# Editing a nanobody against an Armatimonadota ATPase, one candidate at a time

The target is an ATPase from Armatimonadota; the sequence here may be just one domain of it. The binder is a nanobody (VHH). Every structure and every binding outcome below is a computed prediction, not a measurement, so whether any of these designs really binds is unknown.

Target sequence: MEIKIHEIIVELDINQTQQNVWDAMLNRLPEWWPADFVGFPGKGKVKFEPVAGGRLYKETEEGGQLMWGNVVGIYPGEAIEISSIVTPAFGGPSLNFIRMALLGETGGVTKFRLSNTVMGHMSAEGEGSVTEGWQYLFGGLKTYCEAN

Starting nanobody: QVQLVESGGGLVQAGGSLRLSCAVSGRTGGIQAVGWFRQAPGKEREFVATIRWTSGDTLYADSVKGRFTISRDTAKNMVFLQMNSLKIEDTALYYCAVLPFGLYVDRTKESDYQYWGQGTQVTVSS

Numbering is sequential along each chain, not an antibody scheme.

The starting design leans mostly on its long CDR3. There, binder L103 sits against target F37 and W134, while Y104 rests on V86, N96 and V130 and hydrogen-bonds to N96 and N116. F101 covers E132 and Y136, R107 pairs with E125, and Q114 touches G39. From CDR2, R52 forms salt bridges with E125 and E132 and a hydrogen bond to S129. From CDR1, Q32 hydrogen-bonds to the backbone of S129. So the target offers an acidic patch beside a greasy, aromatic one.

Each candidate is compared with the parent, meaning the best design so far.

## D106I

D106I is predicted to weaken binding by a wide margin, so the parent stays. D106 is in CDR3 but has no steady target contact in the parent, and the model can't place I106 reliably. The contacts therefore don't explain the loss. What changes chemically is an acidic side chain becoming a greasy one.

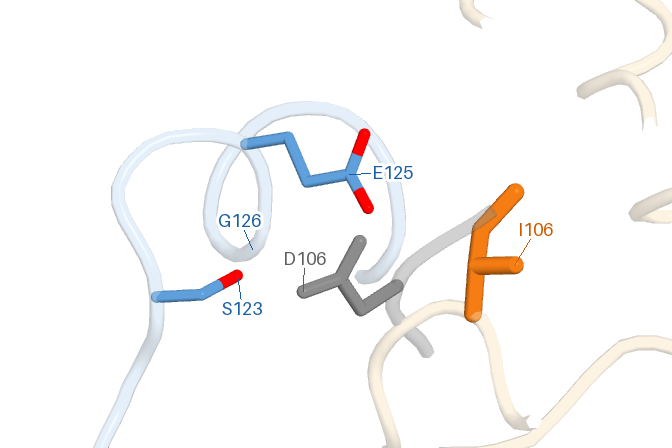
D106I in close-up, with the old side chain gray, the new one orange and target residues S123, E125 and G126 blue. Each close-up shows one of several predicted models, with close polar atoms joined by dashes; the discussion ignores those that don't recur across predictions.

## G30R + F101N

Consequence of G30R + F101N: much weakened binding, according to the model. The parent is kept. G30, in CDR1, only grazes Y136, whereas F101, in CDR3, lies against E132 and Y136. Neither new side chain gets a trustworthy position. Asparagine is smaller and more polar than phenylalanine, which probably costs packing, but the arginine arrives at the same time and the two effects can't be separated.

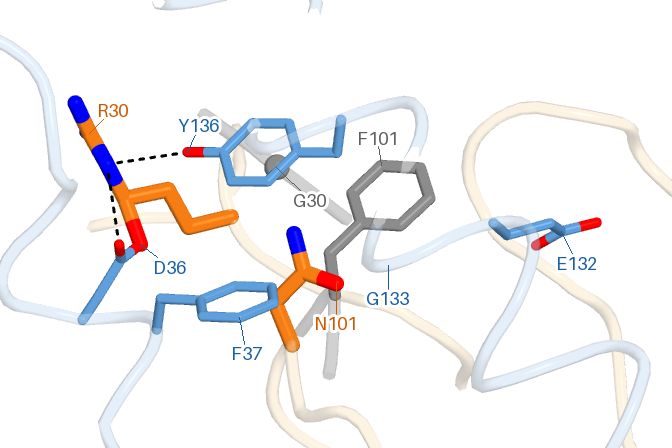
G30R and F101N in close-up, with target residues D36, F37, E132, G133 and Y136.

## Y104E

If the binder undergoes Y104E, its complex with the target is predicted to form far less readily. The parent is unchanged. In CDR3, Y104 packs on V86, N96 and V130 and hydrogen-bonds to N96 and N116. No dependable pose emerges for E104. A likely reason is that a charged carboxylate replaces an aromatic ring next to two valines.

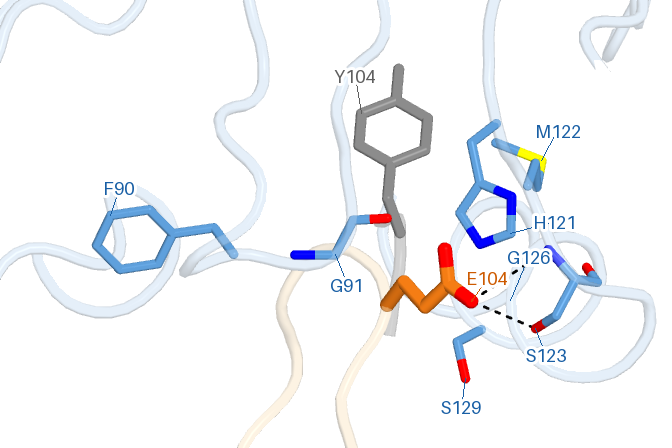
Y104E in close-up, with target residues F90, G91, H121, M122, S123, G126 and S129.

## Y104D

Y104D is predicted to weaken binding severely, and the parent stays in place. The starting contacts are the same as for Y104E: packing on V86, N96 and V130, plus hydrogen bonds to N96 and N116. D104 can't be positioned with confidence either. Aspartate carries the same negative charge on a shorter chain, so the same inference applies: this spot seems to suit an aromatic ring better than an acid.

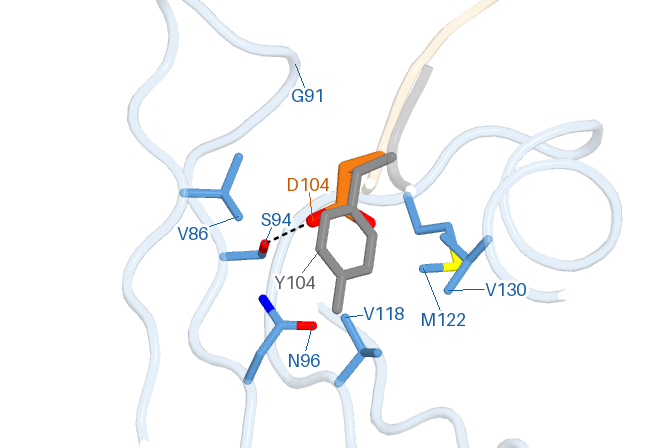
Y104D in close-up, with target residues V86, G91, S94, N96, V118, M122 and V130.

## L103N

Consequence of L103N: heavily weakened binding, as predicted. The parent carries on. L103, in CDR3, packs on two aromatic target residues, F37 and W134. N103 has no reliable placement. Asparagine is short and polar, so it probably gives up greasy contact without recovering much in return.

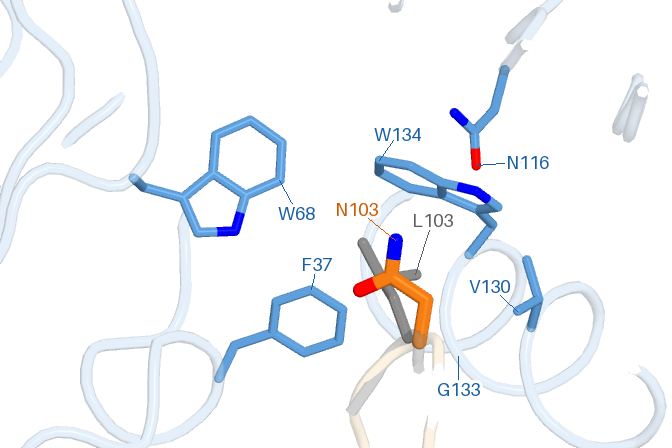
L103N in close-up, the variant laid onto the earlier design's pose, with target residues F37, W68, N116, V130, G133 and W134.

## L103M

If the binder undergoes L103M, its complex with the target is expected to form less readily, though the drop is smaller than for L103N. The parent holds. L103 starts from the same packing on F37 and W134, and M103 isn't placed confidently. Methionine is also greasy and about as large, so the contacts offer no clear reason for the loss.

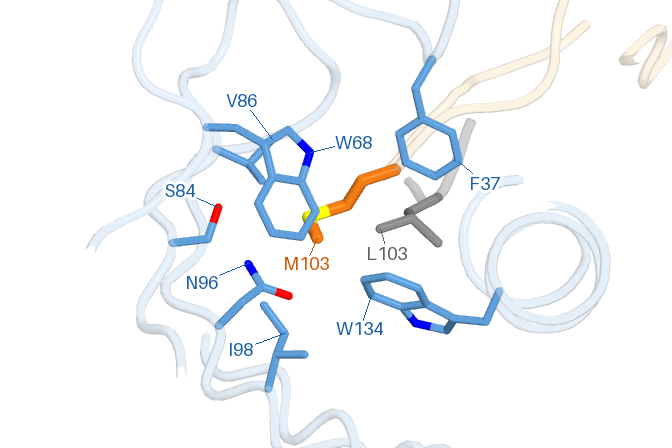
L103M in close-up, with target residues F37, W68, S84, V86, N96, I98 and W134.

## R52K + L99R

R52K + L99R is predicted to improve binding, and this candidate becomes the new parent, carrying both edits. In CDR2, K52 keeps the salt bridges to E125 and E132 and the hydrogen bond to S129, and now also packs on E132. In CDR3, L99 has no steady contact, while R99 hydrogen-bonds to S129. A second basic side chain near this acidic patch plausibly helps, but the edits come as a pair, so neither can claim the gain.

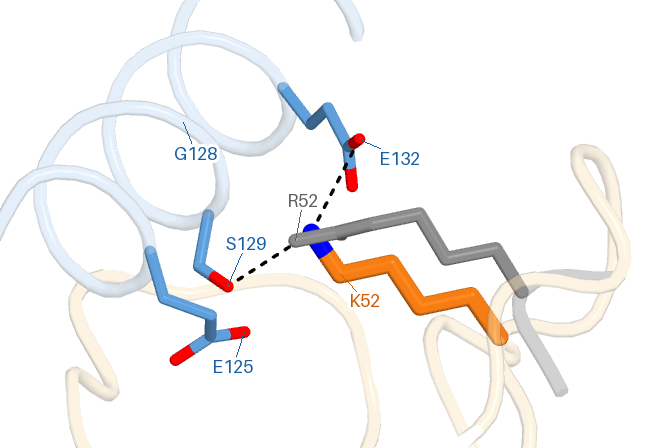
R52K in close-up, with target residues E125, G128, S129 and E132.

## K52Y + L103V

Consequence of K52Y + L103V: sharply weakened binding, by prediction. The parent remains R52K + L99R. K52 brings its salt bridges to E125 and E132, and L103 now packs on F37, W68 and W134. Neither replacement has a usable pose. Tyrosine lacks lysine's positive charge and valine is smaller than leucine; either could hurt, and this candidate doesn't say which matters more.

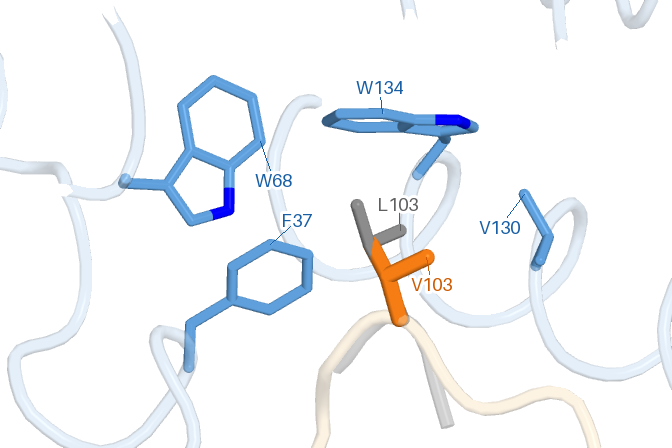
L103V in close-up, with target residues F37, W68, V130 and W134.

## R99P + Q114A

If the binder undergoes R99P + Q114A, its complex with the target is predicted to form much less readily. The parent stays. Both positions are in CDR3: R99 hydrogen-bonds to S129, and Q114 packs on G39. The new residues can't be located with confidence. Neither proline nor alanine has a polar side chain, so lost hydrogen bonding is a fair guess, with the blame unassigned between them.

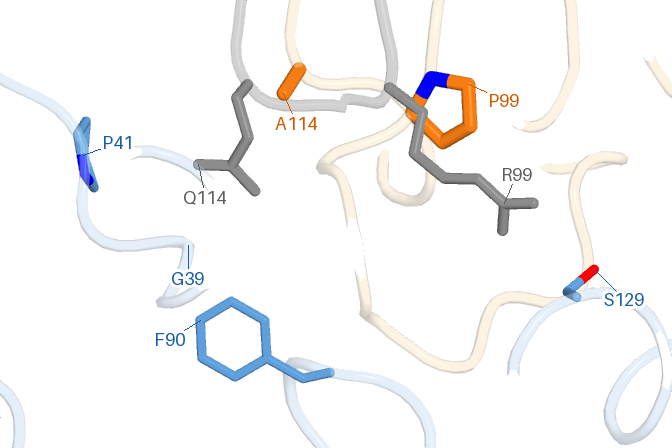
R99P and Q114A in close-up, with target residues G39, P41, F90 and S129.

## F101I + R107Y

F101I + R107Y is predicted to weaken binding greatly, leaving the parent as it was. F101 packs on E132, G133 and Y136, and R107 forms a salt bridge with E125. The model is unsure where both new side chains go. One edit removes an aromatic ring and the other a positive charge facing an acid, so the cause stays ambiguous.

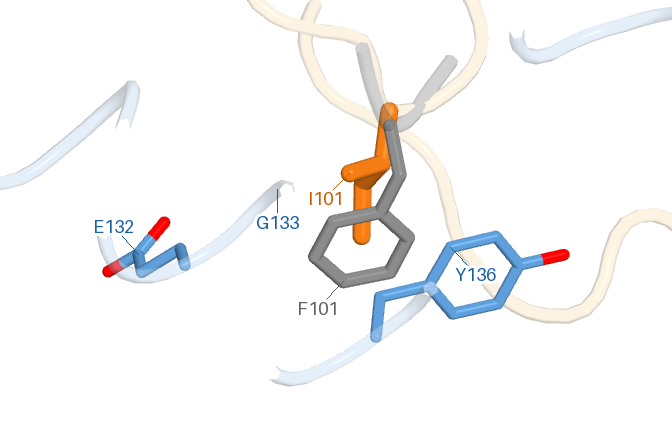
F101I in close-up, with target residues E132, G133 and Y136.

## Q32L

Consequence of Q32L: weakened binding in the model, a plain drop rather than a collapse. The parent is retained. In CDR1, Q32 hydrogen-bonds to the backbone of S129 and to E132, while L32 merely grazes both. R99 also loses its hydrogen bond to S129. New packing by F101 on F37 and V105 on S129 doesn't make up the difference. The likely reason is simple: leucine's side chain can't hydrogen-bond.

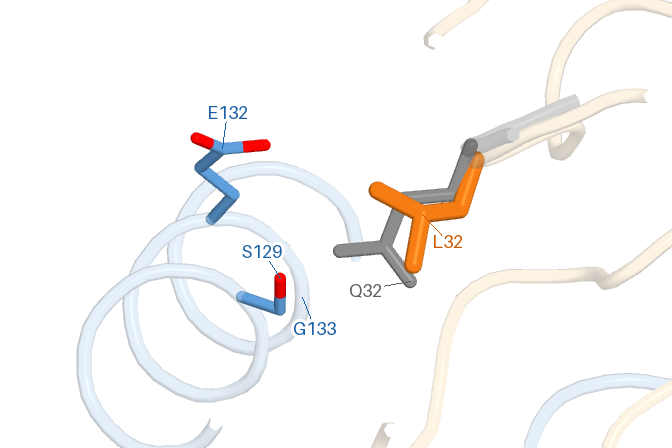
Q32L in close-up, with target residues S129, E132 and G133.

## F101L

If the binder undergoes F101L, its complex with the target is predicted to form far less readily. The parent doesn't change. This is a single edit, so the loss belongs to position 101. F101 packs on E132, G133 and Y136; L101 gets no credible pose. Leucine is greasy too, which suggests that the aromatic ring itself matters here.

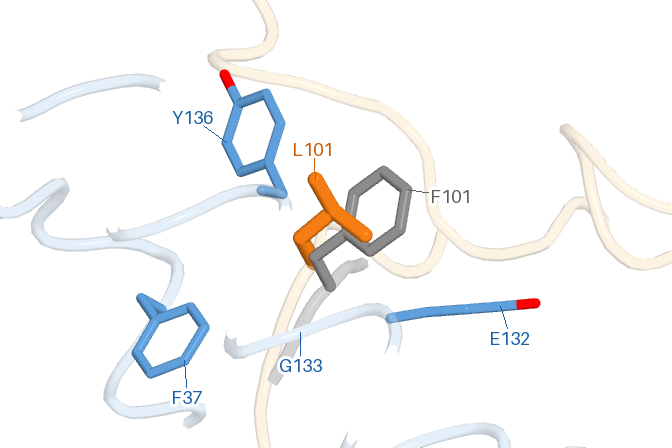
F101L in close-up, with target residues F37, E132, G133 and Y136.

## V105P

V105P is predicted to improve binding, and it joins R52K + L99R in the new parent. In CDR3, V105 packs only on G91, whereas P105 reaches G91, M122 and G126. Elsewhere, F101 gains packing on F37 and L103 on G133. There are costs: R99 drops its hydrogen bond to S129, and binder D57 now sits near E125, like charge facing like. The broader nonpolar contact at 105 probably outweighs them.

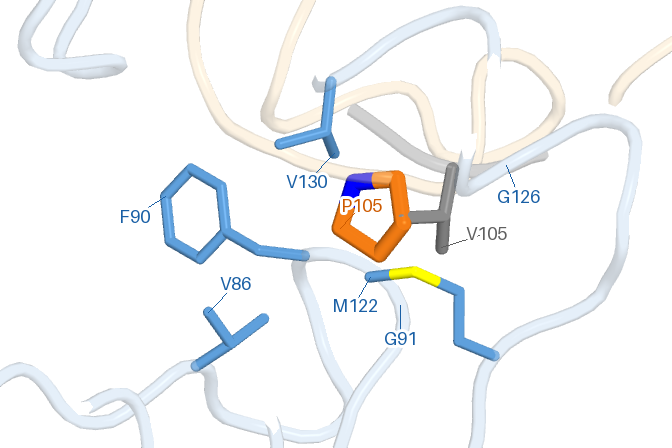
V105P in close-up, with target residues V86, F90, G91, M122, G126 and V130.

## Y104G + Q114N

Consequence of Y104G + Q114N: weakened binding, as modelled. The parent stands. Y104 now packs on G39, V86 and F90, but G104 only brushes F90 and V130. Q114 packs on D36 and hydrogen-bonds to K58 and to the backbone of D36 and V38; N114 keeps just a hydrogen bond to D36. K109 gains packing on F90, while F101 loses F37 and L103 loses G133. Both edits shrink a side chain and both shed contacts, so the loss can't be divided.

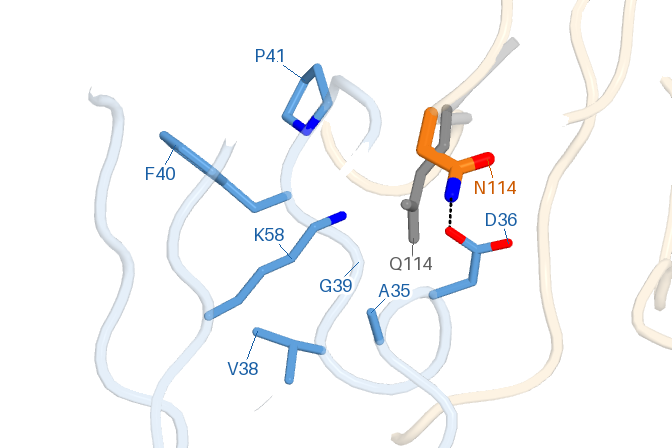
Q114N in close-up, with target residues A35, D36, V38, G39, F40, P41 and K58.

## L59F + Y104D

If the binder undergoes L59F + Y104D, its complex with the target is predicted to form far less readily. The parent is kept. L59, in CDR2, packs on E125, and Y104 packs on G39, V86 and F90. Neither F59 nor D104 is placed dependably. Y104D alone was also predicted to be very damaging in the starting design, so it is a reasonable suspect, but L59F has no test of its own.

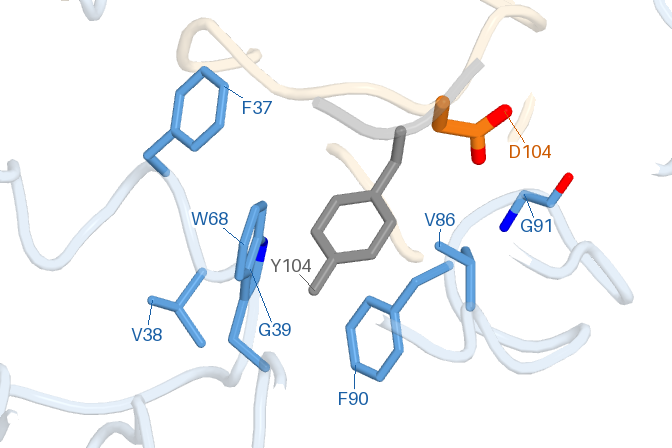
Y104D in close-up, with target residues F37, V38, G39, W68, V86, F90 and G91.

## L103R

L103R is predicted to improve binding, and it is carried forward with R52K, L99R and V105P. L103 packs on F37, W68, G133 and W134. R103 gives up G133 but keeps the three aromatics, adds V86, and hydrogen-bonds to S84 and to the backbone of W68. Y104 gains a hydrogen bond to the backbone of V38 while losing its packing on G39, and F101 loses F37. Arginine's long side chain can plausibly do both jobs, packing and hydrogen bonding.

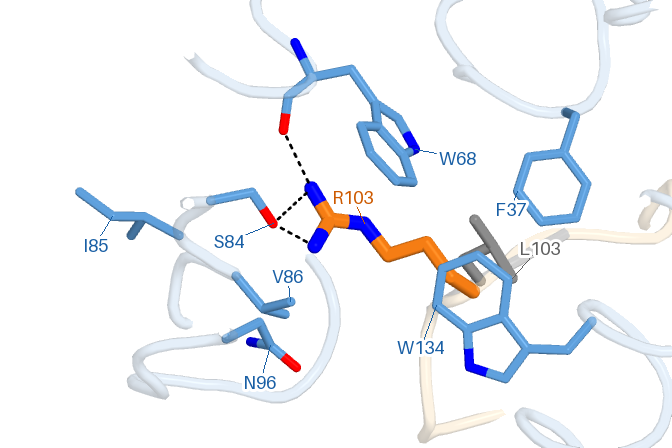
L103R in close-up, with target residues F37, W68, S84, I85, V86, N96 and W134.

## S111L

Consequence of S111L: preserved binding, by prediction. With no clear gain, the parent stays. In CDR3, S111 hydrogen-bonds to the backbone of A89 and packs on A89 and F90. L111 packs on P41 and F90 instead, and P105 picks up V130. Extra greasy contact probably offsets the lost hydrogen bond.

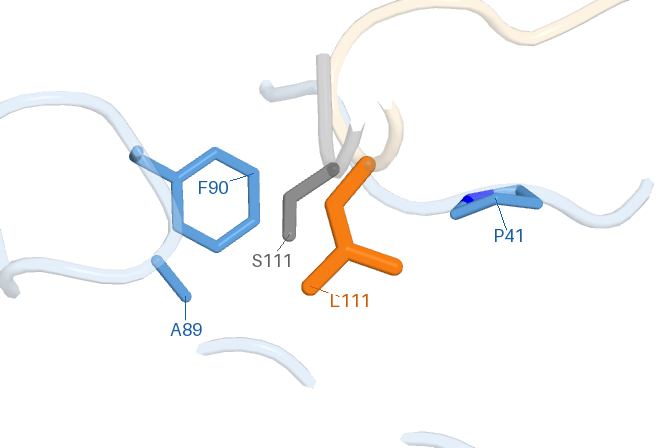
S111L in close-up, with target residues P41, A89 and F90.

## P105G + D112Y

If the binder undergoes P105G + D112Y, its complex with the target is predicted to form far less readily, so the parent is kept. Locally, Y112 looks productive: it hydrogen-bonds to the backbone of P88 and packs on A89, F90 and G91, where D112 only grazed F90. But G105 has little contact left, and the whole pose shifts. Q32 loses its hydrogen bonds to S129 and E132, and R103 no longer packs on F37. The wider losses probably outweigh the local gain, though the pair can't be split.

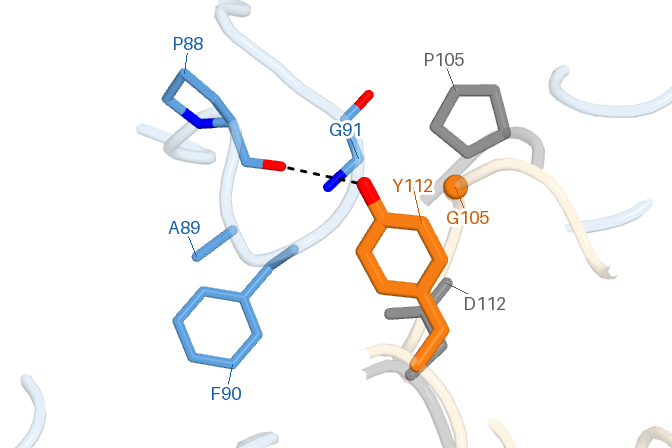
P105G and D112Y in close-up, the old binder laid onto the new pose, with target residues P88, A89, F90 and G91.

## The best design

The overall best is the starting nanobody with R52K + L99R + L103R + V105P, predicted to bind far better than the start.

Final nanobody: QVQLVESGGGLVQAGGSLRLSCAVSGRTGGIQAVGWFRQAPGKEREFVATIKWTSGDTLYADSVKGRFTISRDTAKNMVFLQMNSLKIEDTALYYCAVRPFGRYPDRTKESDYQYWGQGTQVTVSS

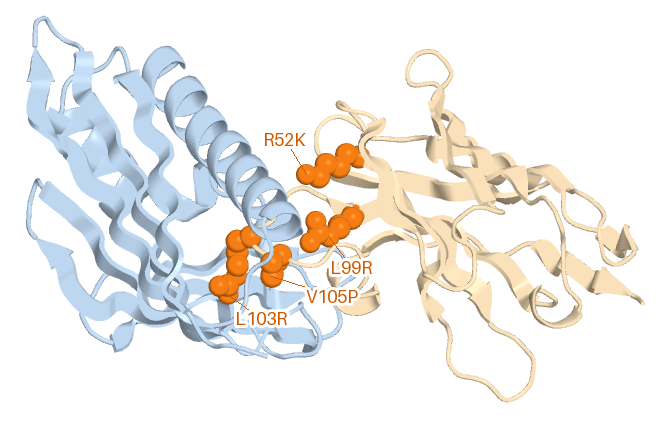
The whole final complex, target pale blue and binder pale orange, with the side chains that differ from the start as orange spheres.

## What this target wants from a binder

The predictions favor positive charge facing target E125 and E132. K52 and R107 supply it in the final model. Replacing either with tyrosine goes with a large predicted loss, though always alongside a second edit. R99 came in with an improved pair, but its hydrogen bond to S129 is absent from the final model, so its own value is uncertain. Next to this patch, Q32 does best as a hydrogen-bonding side chain.

At 101, keep the phenylalanine against E132, G133 and Y136: leucine alone is predicted to be much worse, and isoleucine and asparagine fail in pairs. At 104, keep the tyrosine against V86 and F90 and avoid acids, which do badly every time; glycine also loses, in a pair.

Position 103 faces F37, W68, V86 and W134, and favors a long side chain that can both pack and hydrogen-bond. Arginine fits, while asparagine and methionine fall short, as does valine in a pair. At 105, proline beats valine near G91 and G126, and the glycine pair does poorly.

Position 111 tolerates either serine or leucine. Q114 is worth keeping for its contacts around D36, although its replacements were only tried in pairs. Leave D106 alone too: isoleucine there is predicted to be costly, for reasons the contacts don't show.